The target, a GntR-family DNA-binding transcriptional regulator from Jiangella: MVTTDALTESSTLPETVADWIERAIIDGRFPEGARIRELAIAKELEVSRAPVREALRVLAGRGLVRHVPNVGAVSSGMSRQTVREVYGLRALIEADMARAAVPRLGPAEVERMEALLAQVLELSASGEWELMFQTAWRWREILYDASGNRTALEVVRQLRARISSVPHGLRDDPEHVTLNNIFYRQATTAVRNGNAEAVAALVSAFLCQTGDQVLEYFRQRVAGADEPAAGHRPA

The starting design, a 77-residue minibinder: SESRRRKILKLAEELSEVMTDDPAIFQLAIKIVARRPGGSGESDEELKEELEKMDPPSEDNPEGQKIYEKLSKEIKK

Folding the sequences together gives this model.
Amino acid sequence: MVTTDALTESSTLPETVADWIERAIIDGRFPEGARIRELAIAKELEVSRAPVREALRVLAGRGLVRHVPNVGAVSSGMSRQTVREVYGLRALIEADMARAAVPRLGPAEVERMEALLAQVLELSASGEWELMFQTAWRWREILYDASGNRTALEVVRQLRARISSVPHGLRDDPEHVTLNNIFYRQATTAVRNGNAEAVAALVSAFLCQTGDQVLEYFRQRVAGADEPAAGHRPA
Amino acid sequence: SESRRRKILKLAEELSEVMTDDPAIFQLAIKIVARRPGGSGESDEELKEELEKMDPPSEDNPEGQKIYEKLSKEIKK
Repeated sequence: MVTTDALTESSTLPETVADWIERAIIDGRFPEGARIRELAIAKELEVSRAPVREALRVLAGRGLVRHVPNVGAVSSGMSRQTVREVYGLRALIEADMARAAVPRLGPAEVERMEALLAQVLELSASGEWELMFQTAWRWREILYDASGNRTALEVVRQLRARISSVPHGLRDDPEHVTLNNIFYRQATTAVRNGNAEAVAALVSAFLCQTGDQVLEYFRQRVAGADEPAAGHRPA
Repeated sequence: SESRRRKILKLAEELSEVMTDDPAIFQLAIKIVARRPGGSGESDEELKEELEKMDPPSEDNPEGQKIYEKLSKEIKK
């Protein structure tokens, strides 16, 4: 049975099912490597298989599920340790790309980044959170592309896919949205001023703080999620 | 309080609009949002210490000075 809270965010049924499965993964019901059986989920939630199949596809795009040939959908797991590892790596790699990128940005790229900042701030003010975060990522892609390190950017994309680029529960958090606005405003000024070290430091601080907010989000939903997976069933 | 912290964070955002090249503002914003185990936020003393690390707005920035003074007063409450 799907909760009414999920429906108040203009969720589709597949999105609601995806959130339910994600919570089950976080709660340890599906530790890393566990099969997530489509028919069993459909039966439990009293829905058809179609929204479950779509939900698993969405979760695969987020890196929470993978499809294994001849097995089906398998949990990739998510733990506080994994979140720390992902955001720690992202902070190092993305700060390095930012540092390398700033002296390579041309005027057209800076002008595009300034335009994206204006869109981020407008979407933030209008409450269009999902589009705001998508727009904000385009700002960072311009920056990271300018670094010339295609391998690093590919690694970052995979790390982002493993943990959502906009963590669940932070999408409409006013404090996170405000931090996001301050970051992009100050980072864009640092880009305009050619201050590579300032951009790198801001990127690192932003990612470390985002990781902390993701961990706090999970702490609020799942008590005791710090423990390694050990076969999860209530005694 | 939650209402007070939201007001302080809003003032930090307003300050960032007029002091865009001071990275200390983002660090202050991080401290305002920070959560401690057990649900308590950063203490008012810690916020005051972080604010004092910022260079005050220059005389050439009267709007920034006004916002900085409001921010300081809210933190000291």

The site is a mostly helical surface of the target. It has a hydrophobic patch formed by L179, I182, F183, L202, A205 and F206, with polar and charged residues around it, including E175, R185, Q186 and Q209. The binder presents its first two helices and the loop between them. All structures and binding outcomes here come from calculation, not from experiment.

Each variant is compared with the template, the best design up to that point. Substitutions are always in the binder, and the residues they contact belong to the target.

## Positions 13 and 23

The first variant changes E to V at position 13 and P to D at position 23. In helix 1, E13 lies against T178 and I182 and hydrogen-bonds to N181, while P23 in helix 2 grazes Q186. Predicted affinity is far lower, and no reliable pose emerges. Valine cannot make the hydrogen bond, though losing the rigid proline may also matter.

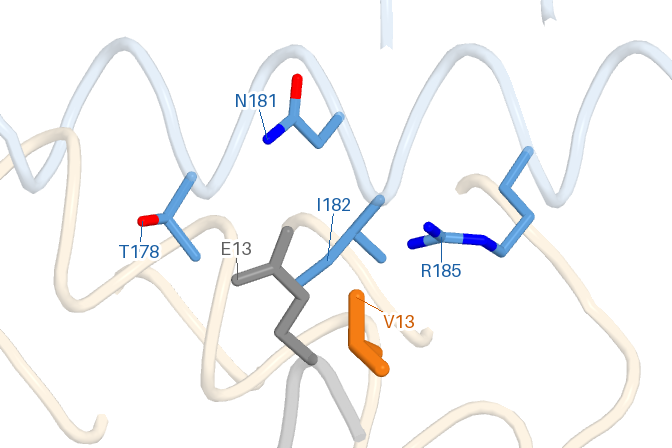
E to V at position 13, overlaid on the template's pose near T178, N181 and I182, with the old side chain gray, the new one orange and target residues blue. Each close-up shows one of several predicted models, with close polar atoms joined by dashes; only those that persist from model to model count as bonds in the text.

## Positions 25 and 33

Helix 2 takes I to G at position 25 and V to A at position 33. I25 only brushes I182 and Q186, whereas V33 rests on E175, L179 and Q213. The modelled interaction gets much weaker, leaving the binder's placement uncertain. Both substitutions remove hydrophobic bulk, and glycine may loosen the helix.

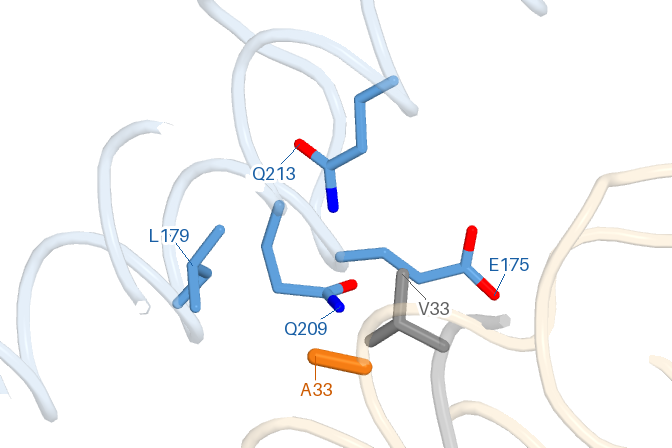
V to A at position 33, near E175, L179 and Q213.

## Positions 16 and 25

The substitutions are S to F at position 16, which sits against I182, and I to S at position 25, on the interface's edge. Computed binding goes down. F16 still meets I182 and S25 hydrogen-bonds to Q186, but the binder's E13 leaves T178 and its D22 loses a backbone hydrogen bond to Q186. The bulky ring may disturb the fit nearby.

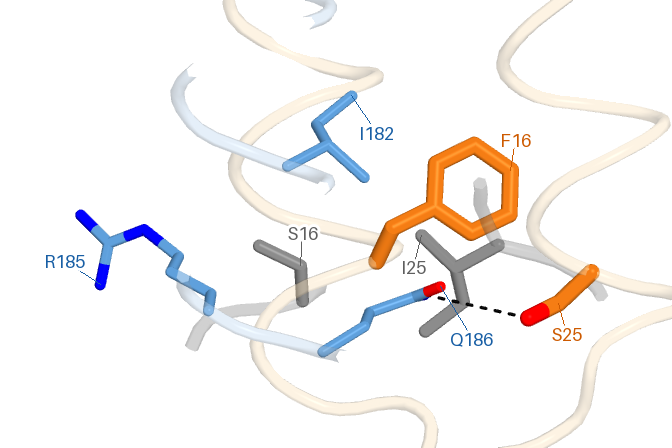
S to F at position 16 and I to S at position 25, with I182, R185 and Q186.

## Positions 17 and 25

This variant combines E to D at position 17, which forms a salt bridge with R185, and I to Y at position 25, lightly touching I182 and Q186. The calculation strongly disfavors it. D17 keeps the bridge and Y25 skims Q186, yet the same E13 and D22 contacts disappear. Since both variants replace I25, that residue may help seat the helices.

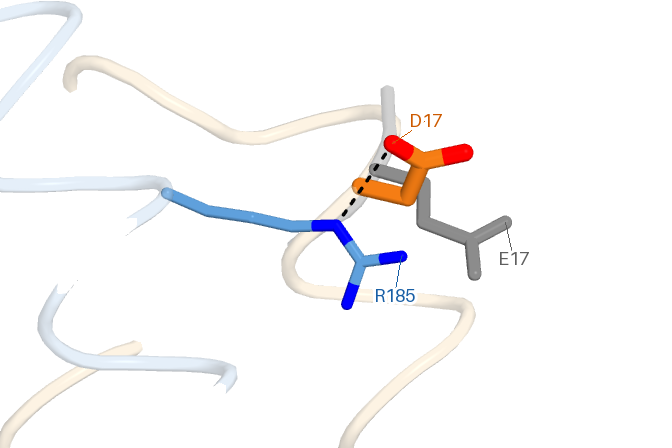
E to D at position 17, beside R185.

## Positions 17 and 20

E to Y at position 17 replaces the partner of R185. T to K at position 20 replaces a loop residue that touches and hydrogen-bonds to T189. The pair is predicted to destabilize the complex. K20 bonds to T189 through its backbone, and Y17 lies on R185 without a salt bridge. The lost charge pairing is a plausible cost.

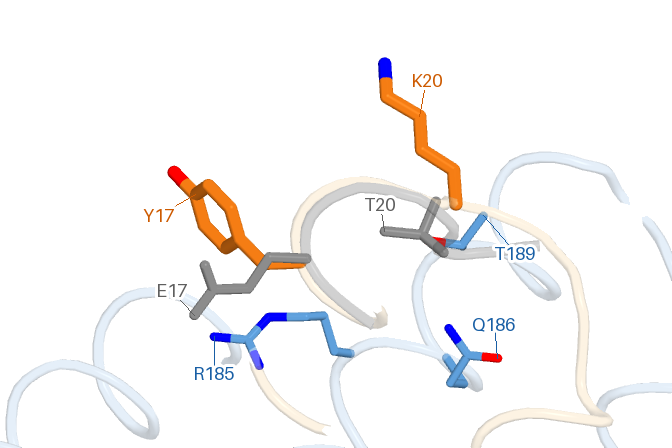
T to K at position 20 and E to Y at position 17, with R185, Q186 and T189.

## Positions 13 and 25

E to Y at position 13, the contact with T178, N181 and I182, accompanies I to R at the peripheral position 25. Computed binding drops sharply, and the pose cannot be trusted. Tyrosine may be too bulky for the space glutamate fills, or arginine may poorly replace a hydrophobic residue.

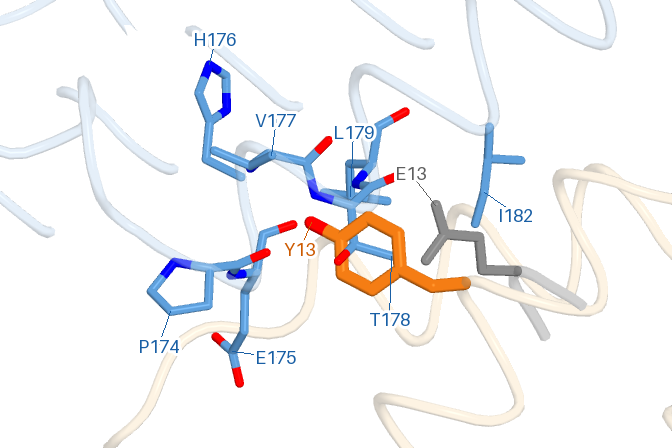
E to Y at position 13, overlaid on the template's pose near E175, T178, L179 and I182.

## Positions 16 and 26

S to D at position 16, next to I182, comes with F to V at position 26. F26 spans the hydrophobic patch, and its backbone hydrogen-bonds to Q186. Predicted affinity is essentially unchanged, so the template stays. The binder shifts, and V26 hardly reaches the target. D16 forms a salt bridge with R185 and a hydrogen bond with Q186, while the binder's D21 pairs with R192. These polar gains may offset the lost ring.

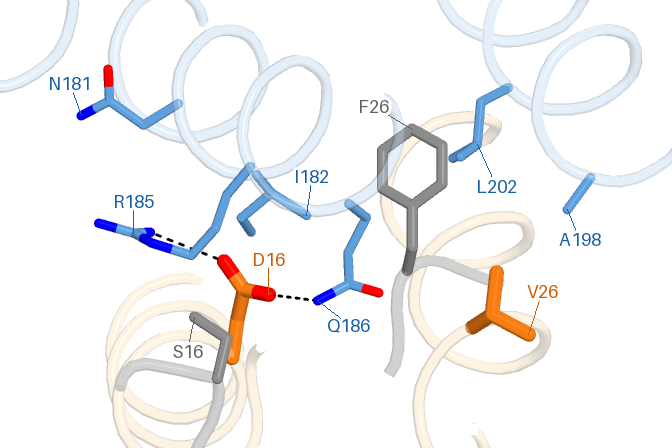
F to V at position 26 and S to D at position 16, with the old binder overlaid on the new pose near I182, R185, Q186 and L202.

## Positions 20 and 37

Here the changes are T to P at position 20, which hydrogen-bonds to T189, and P to Y at position 37, which has no lasting target contact. They are predicted to stabilize the complex, and this variant becomes the template. P20 gives up the hydrogen bond but stays against T189. Y37 reaches Q213 and E216, and the binder's R36 gains a salt bridge to D173. The binder's E2 also no longer sits near the like-charged E175. A stiffer loop and a longer contact surface on helix 2 could both contribute.

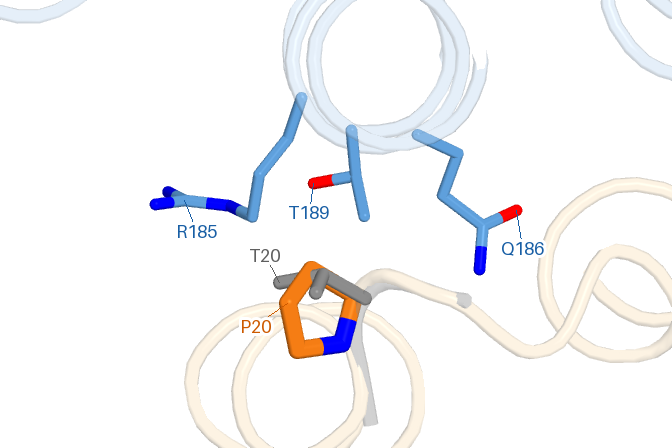
T to P at position 20, with R185, Q186 and T189.

## Positions 9 and 13

Helix 1 receives L to D at position 9, which leans on E175 and T178, and E to K at position 13, the partner of N181. Predicted affinity falls steeply, with no dependable pose. Aspartate would put negative charge beside E175, and lysine cannot accept a hydrogen bond as glutamate can.

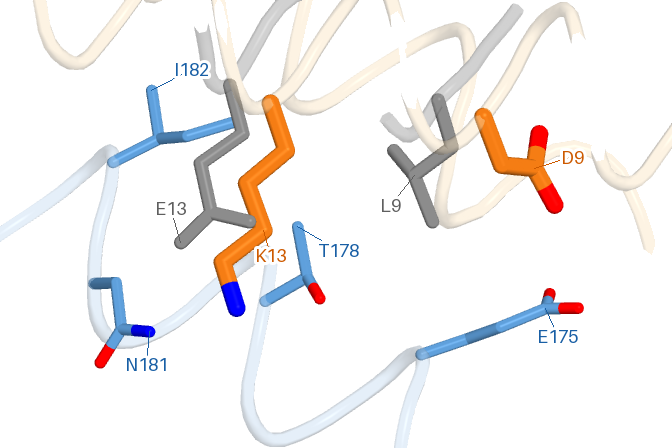
E to K at position 13 and L to D at position 9, overlaid on the template's pose near E175, T178, N181 and I182.

## Positions 9 and 17

L to F at position 9, against E175 and T178, is paired with E to L at position 17, bridged to R185. This variant is heavily disfavored by the calculation, which finds no convincing placement. The ring may crowd the target helix, and leucine offers R185 no opposite charge.

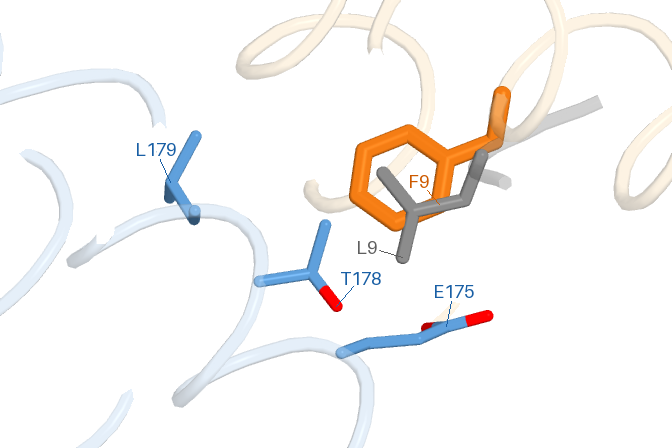
L to F at position 9, near E175, T178 and L179.

## Positions 25 and 26

I to V at position 25 trims a marginal contact, and F to L at position 26 replaces the ring on the hydrophobic patch. The modelled interaction gets weaker. V25 touches much what isoleucine does. L26 keeps I182, F183 and L202 but loses L179, A205 and F206, so incomplete coverage is the likely cost.

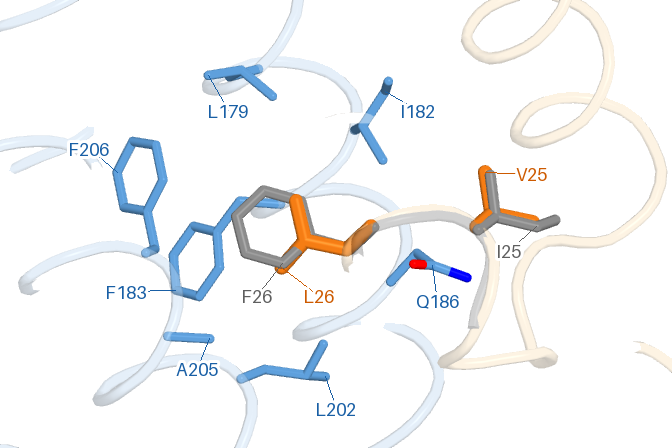
F to L at position 26 and I to V at position 25, with L179, I182, F183, L202, A205 and F206.

## Positions 17 and 34

The substitutions are E to M at position 17, opposite R185, and A to F at position 34, which just reaches Q209. Predicted affinity is lower. M17 lies along R185 without the salt bridge, and F34 only grazes D212. The ring apparently adds too little to repay the lost charge pair.

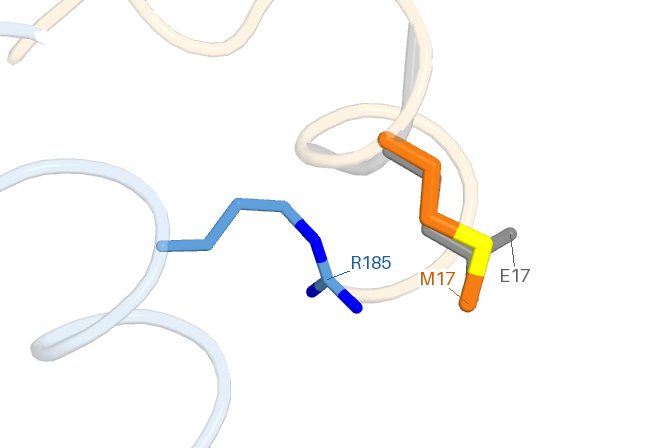
E to M at position 17, beside R185.

## Positions 26 and 37

F to Y at position 26, on the hydrophobic patch, joins Y to L at position 37, against Q213 and E216. Computed binding holds level, and the template is retained. Both new residues keep their predecessors' contacts, suggesting that the patch tolerates a hydroxyl on the ring and that position 37 need not be aromatic.

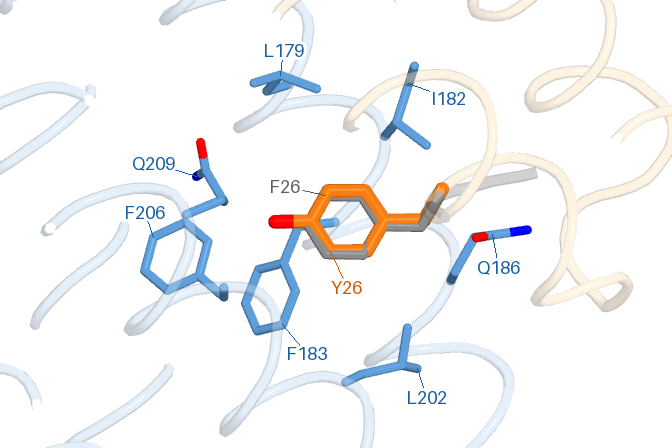
F to Y at position 26, with L179, I182, F183, L202 and F206.

## Positions 20 and 21

The loop takes P to Q at position 20, which rests on T189, and D to Y at position 21, which brushes T189 and N193. The calculation disfavors the result. Y21 spreads over Q186, T189, A190, A198 and L202, but Q20 makes no stable contact and the backbone of the binder's F26 loses its bond to Q186. The added surface may come at the expense of loop geometry.

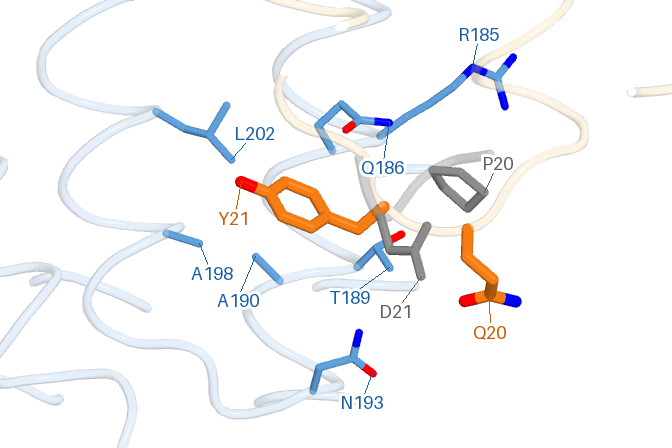
D to Y at position 21 and P to Q at position 20, with Q186, T189, A190, A198 and L202.

## Positions 22 and 50

D to N at position 22 alters a loop residue whose backbone hydrogen-bonds to Q186. E to T at position 50 alters one in helix 3 with no regular target contact. Computed binding goes up, and both substitutions enter the template. N22 keeps the backbone bond and T50 remains off the interface, so the contacts do not explain the gain. Each removes a negative charge, which might help against a site with several acidic residues.

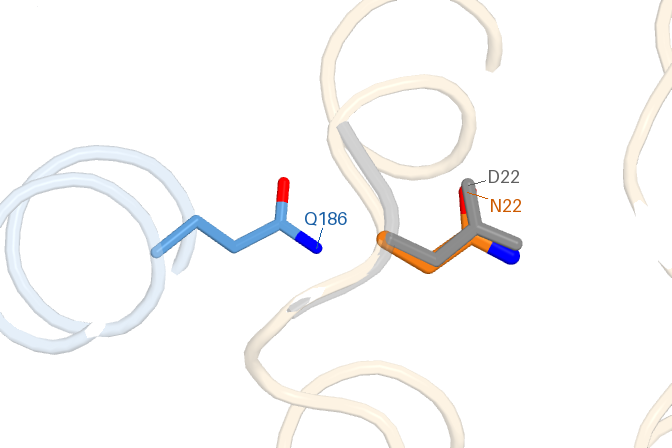
D to N at position 22, beside Q186.

## Positions 26 and 56

F to L at position 26, on the patch, now comes with P to I at position 56, a loop residue off the interface. The variant is predicted to destabilize the complex. I56 makes no lasting contact, and L26 again misses L179, A205 and F206. That shortfall is the likelier cause, though the proline may support the binder's fold.

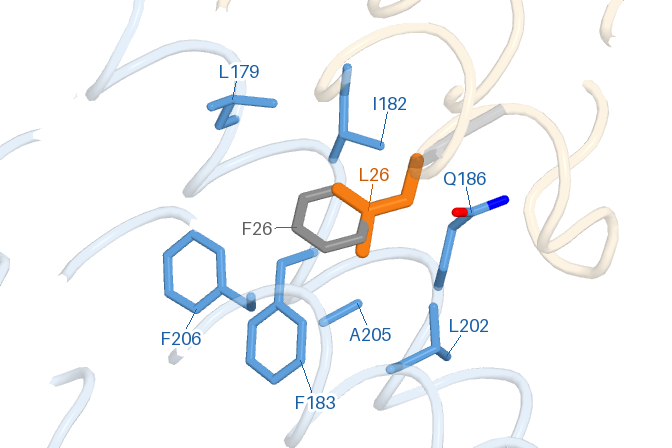
F to L at position 26, with I182, F183, L202 and F206.

## Positions 26 and 33

F to L at position 26 is combined with V to S at position 33, both replacing residues that touch L179. Computed binding declines. S33 hydrogen-bonds to E175 and Q209, but neither new residue covers L179, and the binder's L9 comes off T178. Hydrogen bonds at this edge seem insufficient to replace the hydrophobic contact.

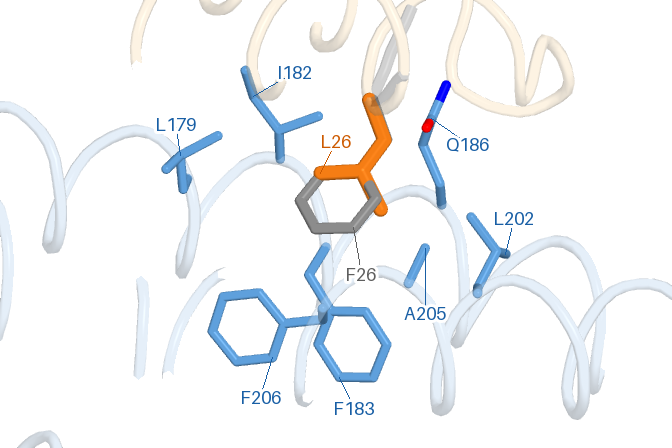
F to L at position 26, with L179, I182, F183 and L202.

## Positions 26 and 34

F to L at position 26, over the patch, is paired with A to R at position 34, in faint contact with Q209. Predicted affinity stays about the same, and the template stands. L26 shows its usual reduced coverage, while R34 hydrogen-bonds to Q209 and forms a salt bridge with D212. Because the other L26 variants all lose ground, the arginine probably compensates.

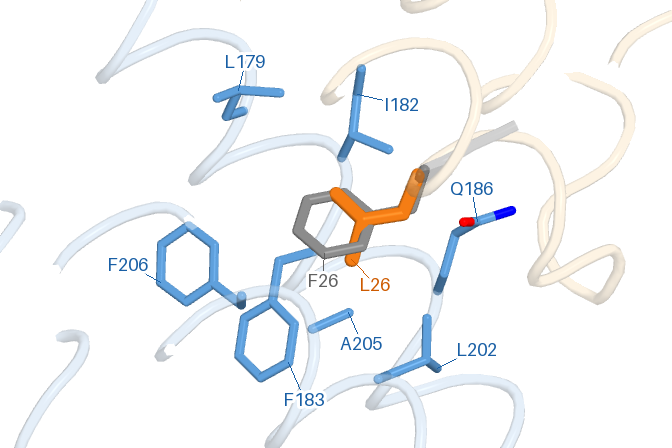
F to L at position 26, with I182, F183, L202 and A205.

## The resulting design

The best design carries T to P at position 20, D to N at position 22, P to Y at position 37 and E to T at position 50. Its predicted affinity is higher than that of the starting design, and its interface is modelled with confidence.

Its sequence: SESRRRKILKLAEELSEVMPDNPAIFQLAIKIVARRYGGSGESDEELKETLEKMDPPSEDNPEGQKIYEKLSKEIKK

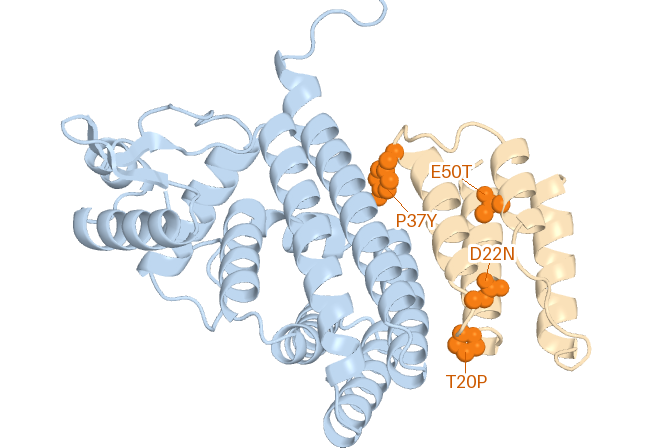
The whole final complex, with the target pale blue, the binder pale orange and the side chains that differ from the start as orange spheres.

## What the target wants

The predictions favor an aromatic ring, phenylalanine or tyrosine, at binder position 26 to span the hydrophobic patch. Smaller residues break even only alongside new salt bridges, from D16 to the target's R185 or from R34 to its D212. Neither of those substitutions is tested with the ring in place. Further along helix 2, the favored design has hydrophobic I30 and V33, R36 facing the target's acidic D173 and E175, and a sizable residue at position 37 against Q213 and E216.

On helix 1, the calculation prefers leucine at position 9 and glutamate at positions 13 and 17, facing the target's T178, N181 and R185 respectively. In the loop, it favors P20 against T189 and N22 with its backbone bonded to Q186.

The predictions argue against shrinking V33, putting a bulky ring at binder position 16 or 21, and replacing L9, E13, E17 or even the lightly engaged I25. Because every variant carries two substitutions, these preferences are inferences from pairs, strongest where the same pattern recurs.